The binder, a nanobody, covers a stretch of strands and adjoining loops on the molybdopterin synthase sulfur carrier subunit from Planctomycetota, along with the edge of a helix and the C-terminal tail. Every structure and binding effect here is computed, not measured.

Target sequence: MIRVEFYGIARARAGVAQVDIEAATLGAAVNLLGQKFPDLASECFQGQQLRSGYLANINGQQFTTDASHQLLDGDNLLILSADAGG

Starting nanobody: EVQLQASGGGFVQPGGSLRLSCAASGSTSITGIVGWFRQAPGKEREFVSAITDGSDPKSYYADSVKGRFTISRDNSKNTVYLQMNSLRAEDTATYYCAPLVELVRHPDDDYWGQGTQVTVSS

Backbone model:
Amino acid sequence: MIRVEFYGIARARAGVAQVDIEAATLGAAVNLLGQKFPDLASECFQGQQLRSGYLANINGQQFTTDASHQLLDGDNLLILSADAGG
Amino acid sequence: EVQLQASGGGFVQPGGSLRLSCAASGSTSITGIVGWFRQAPGKEREFVSAITDGSDPKSYYADSVKGRFTISRDNSKNTVYLQMNSLRAEDTATYYCAPLVELVRHPDDDYWGQGTQVTVSS
């Protein structure tokens, strides 16, 4: 079970602050979230990936956009409007 | 658990600058990723910027602030800074800082503290 937390635009489009899902990878999580929240998908996702301008953070410890990034039971996934800075 | 205190807010004219500070109380070290968030009345709390820990930290910015805001970290002062330049009315908000791991440990809104108010107005 993965806890997903939404911030900013993603929270507005999801309509909830958080949700629990079962997913083994970031891409699987994005796919499930897009099915559950169509407005979130149209704004923040493309396929199994986050659109440019959005990042995932795992457990407050690692930013990633890699759809194959493994998720483990008990992980927290933060969805943020963010890009890497220069 | 670690709670950080945001400070340095104020009133500024459009185009002006402010520097916010984010510090732990006492001698507690700031470790891990530190993020800045902001919330204007009637809007969702949004991500502003984050900086990673270590000898080669990486910085992240929301599109709305990229190029205008700069996050930095001074480990000798145990403080993270947010330099805000070219401020606009839409930057008006209460600004909060936190280690991202503490947001995970406190998923409700009870971690954030009072924040620091930034008001951009002519």

Numbering runs sequentially along each chain, and residues belong to the binder unless marked as the target's. At the start, framework residue Phe37 rests on target Tyr7, Phe47 and Tyr60 lie along the target's tail, and all three CDR loops meet at target Phe63. Each trial is compared with the working design, the best one so far.

What affinity change is expected from threonine in place of Ile33, glutamate in place of Val101 and isoleucine in place of Leu103? In CDR1, Ile33 touches target Gln61 and Phe63. In CDR3, Val101 touches target Gly60, and Leu103 grazes target Glu5 and Tyr7.

A predicted increase, so this becomes the working design. Thr33 keeps only target Phe63, Ile103 stays peripheral, and Glu101 reaches across target Gly60 to hydrogen-bond with target Gln61. That longer reach may explain the gain, though the trial isolates no mutation.

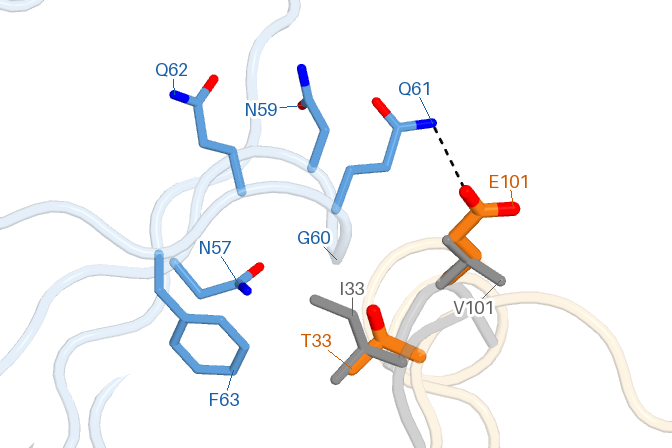
Threonine in place of Ile33 and glutamate in place of Val101 near target Gly60, Gln61 and Phe63, with old side chains gray, new ones orange and target residues blue. These views use one predicted model apiece and draw its polar contacts as dashes; the text follows the consensus of the predictions, so the two can differ.

Should you prioritize isoleucine in place of Val34, with phenylalanine in place of both Leu100 and Ile103? Val34 has no lasting target contact, Leu100 sits on target Gly60 and Phe63, and Ile103 brushes target Glu5 and Tyr7.

No; predicted binding falls. Phe100 adds target Asn57 and Leu78, while Ile34 and Phe103 make no stable contact. Framework Arg45 trades its backbone hydrogen bond with target Gly8 for a bond to target Tyr7, suggesting that the added bulk shifts the binder.

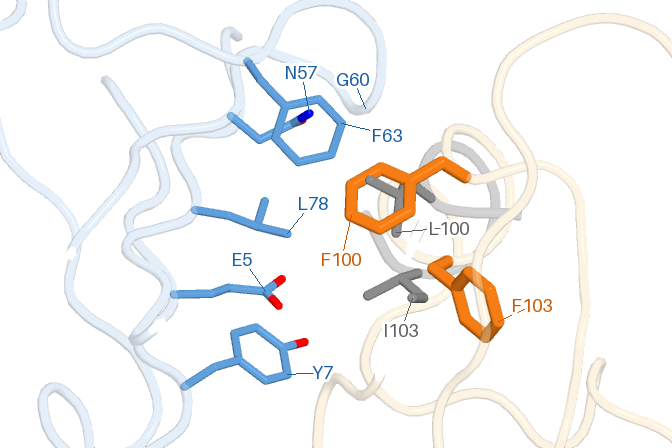
Phenylalanine in place of Leu100 and Ile103, with target Glu5, Tyr7, Asn57, Phe63 and Leu78.

Does it help or harm to put isoleucine in place of Thr33, arginine in place of Lys58 and aspartate in place of Glu101? Thr33 touches target Phe63, Lys58 in CDR2 has no regular partner, and Glu101 bonds to target Gln61.

It harms predicted binding. Ile33 regains target Gln61 and Arg58 stays free, but Asp101 only skims target Asn59 and Gly60. Aspartate keeps the charge yet seems too short to reach target Gln61.

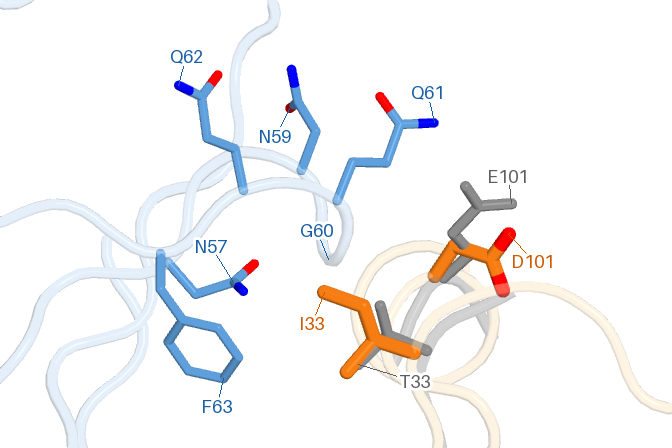
Isoleucine in place of Thr33 and aspartate in place of Glu101, beside target Asn59, Gly60, Gln61 and Phe63.

Is binding diminished by alanine in place of Glu101 and tyrosine in place of Pro107? Glu101 spans target Gly60 and Gln61, while Pro107 in CDR3 grazes target Arg3, Glu5 and Gln18.

Yes, the model has it diminished. Tyr107 settles against target Arg3 and Gln18, and Val104 gains a backbone hydrogen bond to target Asn76. Ala101 loses target Gln61, however, which may outweigh those additions.

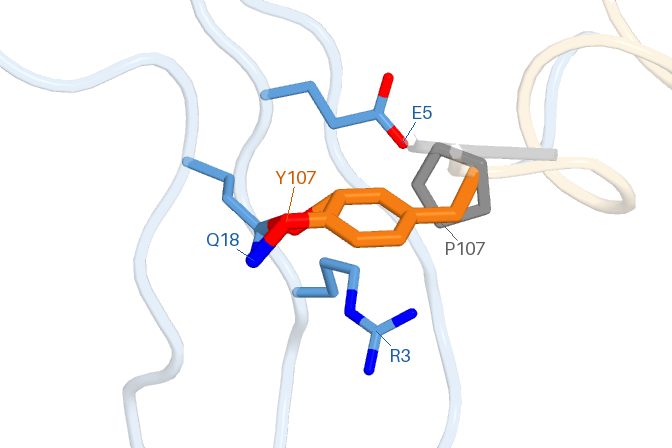
Tyrosine in place of Pro107, with target Arg3, Glu5 and Gln18.

How would you rate phenylalanine in place of Ala50, threonine in place of Ser59 and aspartate in place of Glu101? In CDR2, Ala50 touches target Phe63 and Ser59 pairs its backbone with target Gly85. Glu101 bonds to target Gln61.

The combination hurts predicted binding greatly, leaving no reliable placement from which to read contacts. A large ring at position 50 could crowd target Phe63, but that is conjecture.

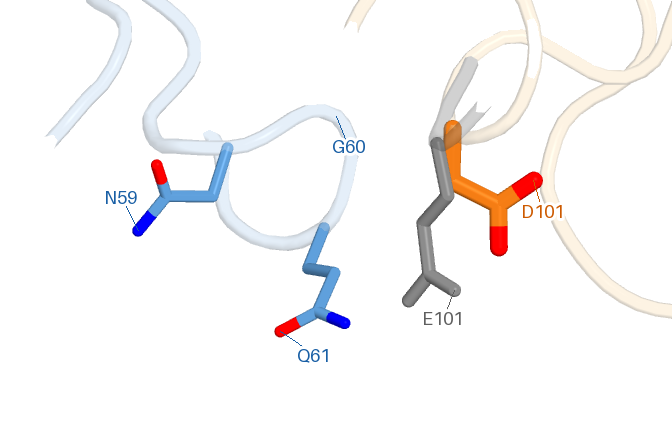
Aspartate in place of Glu101, with target Asn59, Gly60 and Gln61.

How should affinity change with arginine in place of Ser59 and threonine in place of Asp108? Ser59 has its backbone bond to target Gly85, and Asp108 in CDR3 has no lasting contact.

It is predicted to rise, and both mutations are carried forward. Arg59 shows no stable contact here, but Thr108 lies against target Glu5 and hydrogen-bonds to target Gln18, while Trp112 meets target Tyr7. Removing a negative charge near target Glu5 plausibly lets the loop approach, although Arg59 may contribute.

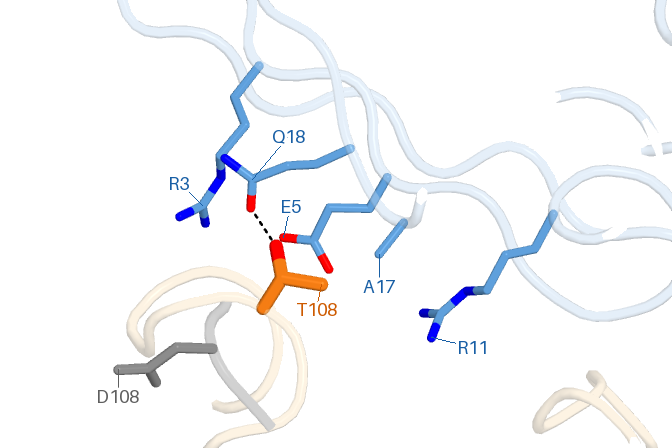
Threonine in place of Asp108, among target Glu5, Arg11, Ala17 and Gln18.

Is it worth prioritizing glycine in place of Ala50, with valine in place of both Ile103 and Thr108? Ala50 touches target Phe63, Ile103 skims target Glu5 and Tyr7, and Thr108 contacts target Glu5 and Gln18.

Yes; computed binding rises, and all three join the working design. Val108 covers target Glu5, Ala17 and Gln18, Val103 stays marginal, and Trp112 leaves target Tyr7. Gly50 gives up target Phe63, but Phe47 and Thr52 close onto that ring, and Thr33 bonds to the backbone of target Gln61. Losing the methyl group may allow a closer fit, though the credit cannot be divided.

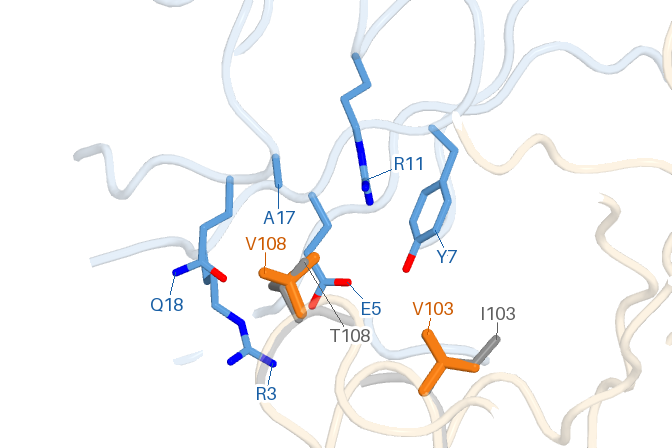
Valine in place of Thr108 and Ile103, with target Glu5, Tyr7, Ala17 and Gln18.

Do tryptophan in place of His106, valine in place of Pro107 and threonine in place of Asp109 help or harm? His106 makes a backbone hydrogen bond to target Arg3, Pro107 grazes that residue, and Asp109 forms a salt bridge with target Arg11.

They harm predicted binding severely. Val107 gains target Glu5, but the hydrogen bond and salt bridge vanish. Val108 also loses target Glu5 and Ala17, and Thr33 its bond to target Gln61. The two polar links probably help hold CDR3 in position.

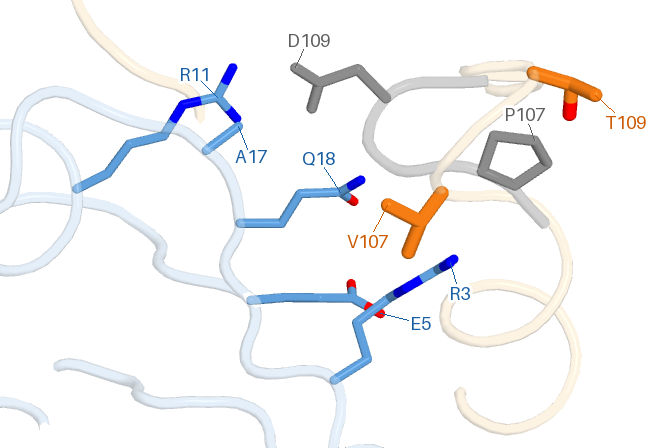
Valine in place of Pro107 and threonine in place of Asp109, with target Arg3, Glu5 and Arg11.

Does binding weaken with isoleucine in place of Thr33 and threonine in place of Val108? Thr33 contacts target Gln61 and Phe63, and Val108 covers target Glu5, Ala17 and Gln18.

No, it is predicted to be about the same, and the working design stands. Ile33 swaps a hydrogen bond for packing at target Gln61, and Thr108 does the reverse at target Gln18. Both positions seem to accept a polar or nonpolar branched side chain.

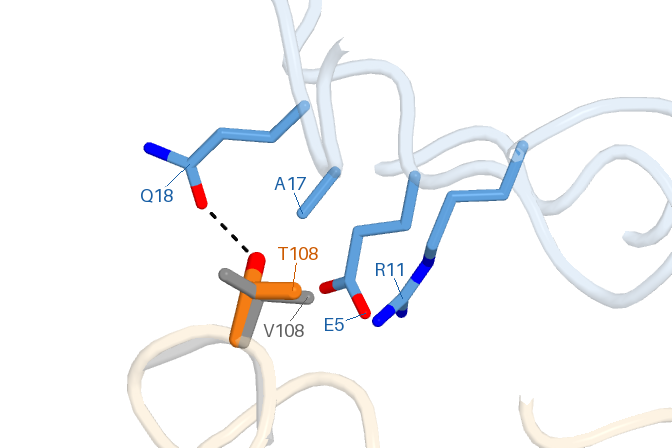
Threonine in place of Val108, beside target Glu5, Ala17 and Gln18.

Is isoleucine in place of both Thr33 and Val108 helpful, hurtful or neutral? Thr33 sits at target Gln61 and Phe63, and Val108 at target Glu5, Ala17 and Gln18.

Neutral in the prediction, so neither is kept. Each isoleucine touches the same residues as its predecessor. Thr52 leaves target Phe63 and Glu101 loses its hydrogen bond to target Gln61, suggesting that neither contact is essential.

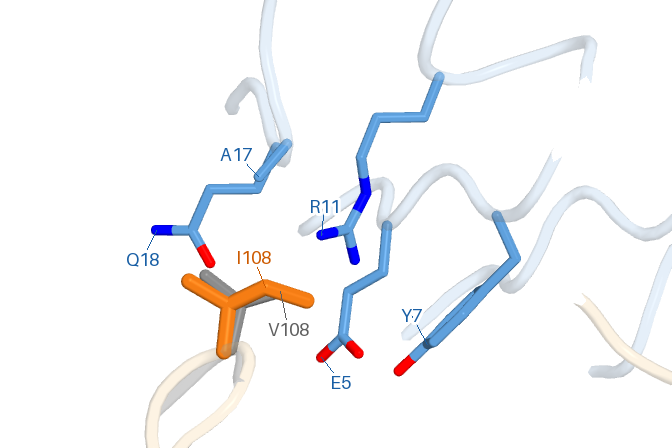
Isoleucine in place of Val108, with target Glu5, Ala17 and Gln18.

What should happen to affinity with glutamine in place of Thr33 and aspartate in place of Val103? Thr33 bonds to target Gln61 and leans on target Phe63, while Val103 brushes target Glu5 and Tyr7.

A large decrease is predicted, with no trustworthy bound structure. Aspartate might be repelled by target Glu5, or glutamine might fit poorly beside target Phe63, but there are no contacts to settle it.

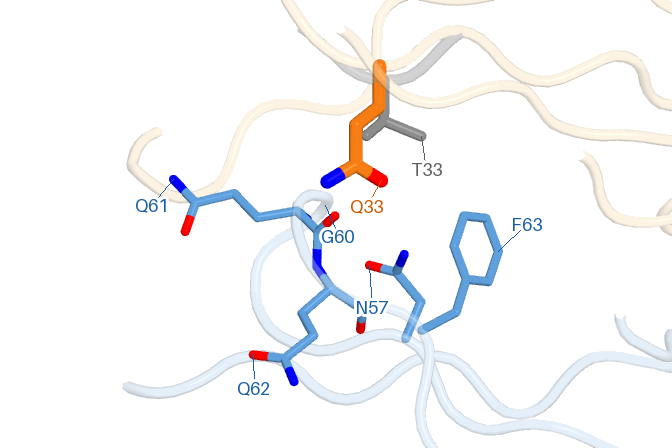
Glutamine in place of Thr33, overlaid on the earlier design's pose near target Gln61 and Phe63.

Would you give priority to histidine in place of Glu101, threonine in place of Val108 and serine in place of Asp109? Glu101 holds target Gln61, Val108 covers target Glu5, Ala17 and Gln18, and Asp109 pairs with target Arg11.

No; modelled binding falls sharply. His101 only grazes target Asn59 and Gly60, and neither Thr108 nor Ser109 stays in contact. Since Thr108 is tolerated in earlier trials, the lost salt bridge and the histidine are likelier causes.

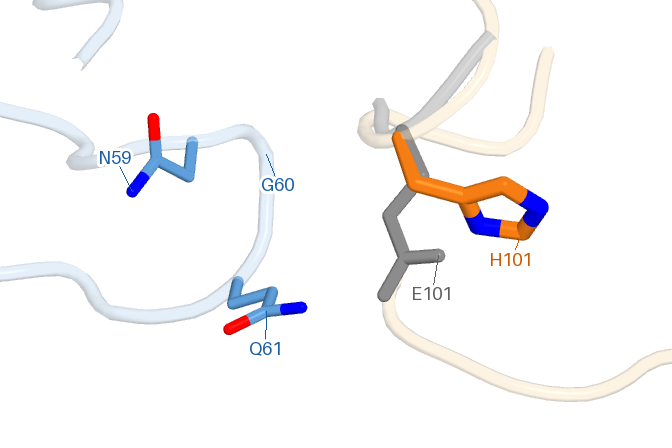
Histidine in place of Glu101, beside target Asn59, Gly60 and Gln61.

Is the binder helped or harmed by glycine in place of Glu101 and aspartate in place of Val108? Glu101 lies on target Gly60 and Gln61, and Val108 on target Glu5, Ala17 and Gln18.

Its predicted binding is greatly harmed. Gly101 scarcely reaches the target, Asp108 disengages, and Asp109 loses its salt bridge to target Arg11. Repulsion from target Glu5 may displace the loop, compounding the loss of the side chain at 101.

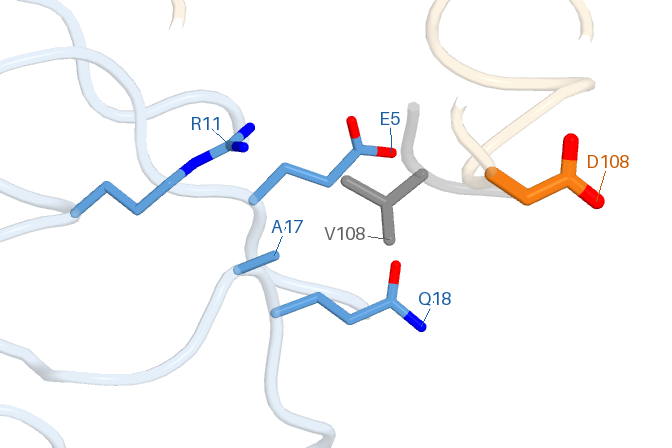
Aspartate in place of Val108, with target Glu5, Arg11, Ala17 and Gln18.

Do aspartate in place of Val104 and leucine in place of Val108 diminish binding? Val104 nestles among target Asn59, Gly60, Asn76 and Leu78, with a backbone hydrogen bond to target Arg3. Val108 covers target Glu5, Ala17 and Gln18.

Yes, predicted binding drops steeply, and no dependable complex emerges. Burying a charge beside target Leu78 is a plausible cause, though leucine's part is unknown.

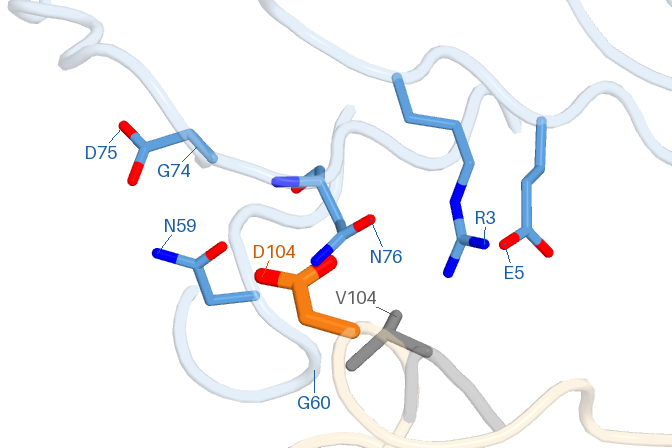
Aspartate in place of Val104, overlaid on the earlier design's pose near target Arg3, Asn59, Gly60 and Asn76.

How do methionine in place of Glu101 and isoleucine in place of Val103 rate? Glu101 touches target Gly60 and bonds to target Gln61, while Val103 skims target Glu5 and Tyr7.

They are predicted to be neutral, leaving the working design unchanged. Ile103 remains peripheral, and Met101 lies across target Gly60 and Gln61 without a hydrogen bond. Flexible length therefore appears to matter more than charge at 101.

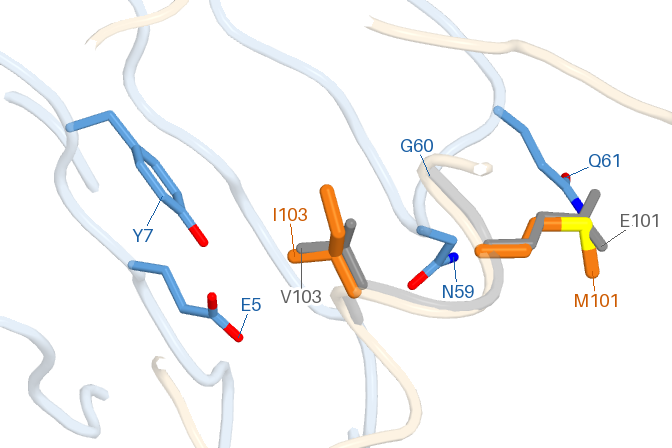
Methionine in place of Glu101 and isoleucine in place of Val103, with target Glu5, Tyr7, Gly60 and Gln61.

What affinity change do you expect from valine in place of Glu101, leucine in place of Val103 and aspartate in place of Val108? Glu101 spans target Gly60 and Gln61, Val103 grazes target Glu5 and Tyr7, and Val108 covers target Glu5, Ala17 and Gln18.

A large computed decrease. Val101 reaches only target Gly60, Leu103 stays marginal, Asp108 has no stable contact, and Val104 slips off target Leu78. This again fits a shortened reach at 101 combined with repulsion from target Glu5.

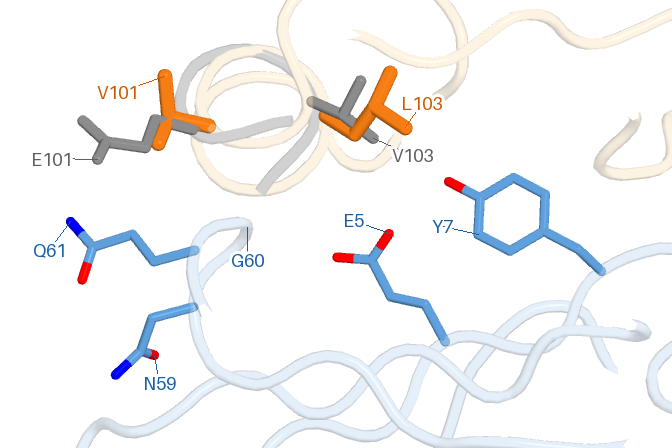
Valine in place of Glu101 and leucine in place of Val103, with target Glu5, Tyr7, Gly60 and Gln61.

The best design overall comes from the seventh trial and carries Thr33, Gly50, Arg59, Glu101, Val103 and Val108. It is predicted to bind far better than the start, through a confidently modelled interface.

Final sequence: EVQLQASGGGFVQPGGSLRLSCAASGSTSITGTVGWFRQAPGKEREFVSGITDGSDPKRYYADSVKGRFTISRDNSKNTVYLQMNSLRAEDTATYYCAPLEEVVRHPVDDYWGQGTQVTVSS

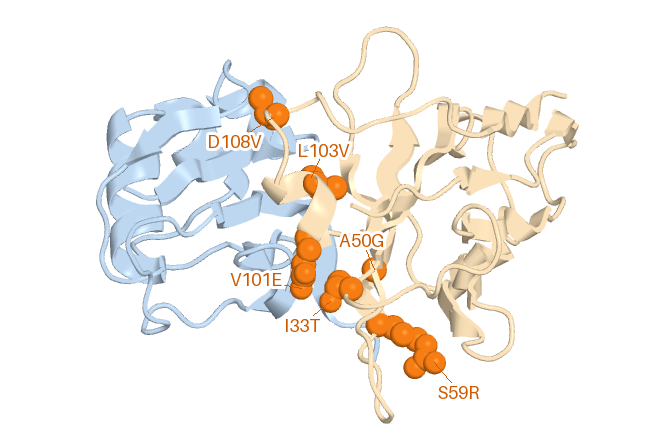
The whole final complex, with the target pale blue, the binder pale orange and side chains that differ from the start as orange spheres.

The predictions favor a binder that surrounds target Phe63 with Phe47, Thr52, Tyr60, Leu100 and threonine or isoleucine at 33, while keeping position 50 small. Phe37 covers target Tyr7, and the backbones of Arg45, Arg59 and Tyr61 pair with target Gly8, Gly85 and Asp83 respectively in the final model, although no trial mutates the framework.

In CDR3, they favor a long, flexible glutamate or methionine at 101, valine or isoleucine at 103, valine at 104, and an uncharged, branched valine, threonine or isoleucine at 108. They also favor keeping the backbone bonds from 104 and 106 to target Arg3, and the salt bridge from Asp109 to target Arg11. Features to avoid, each tested only alongside other mutations, are aspartate at 103, 104 or 108, a short side chain or histidine at 101, and phenylalanine at 50, 100 or 103.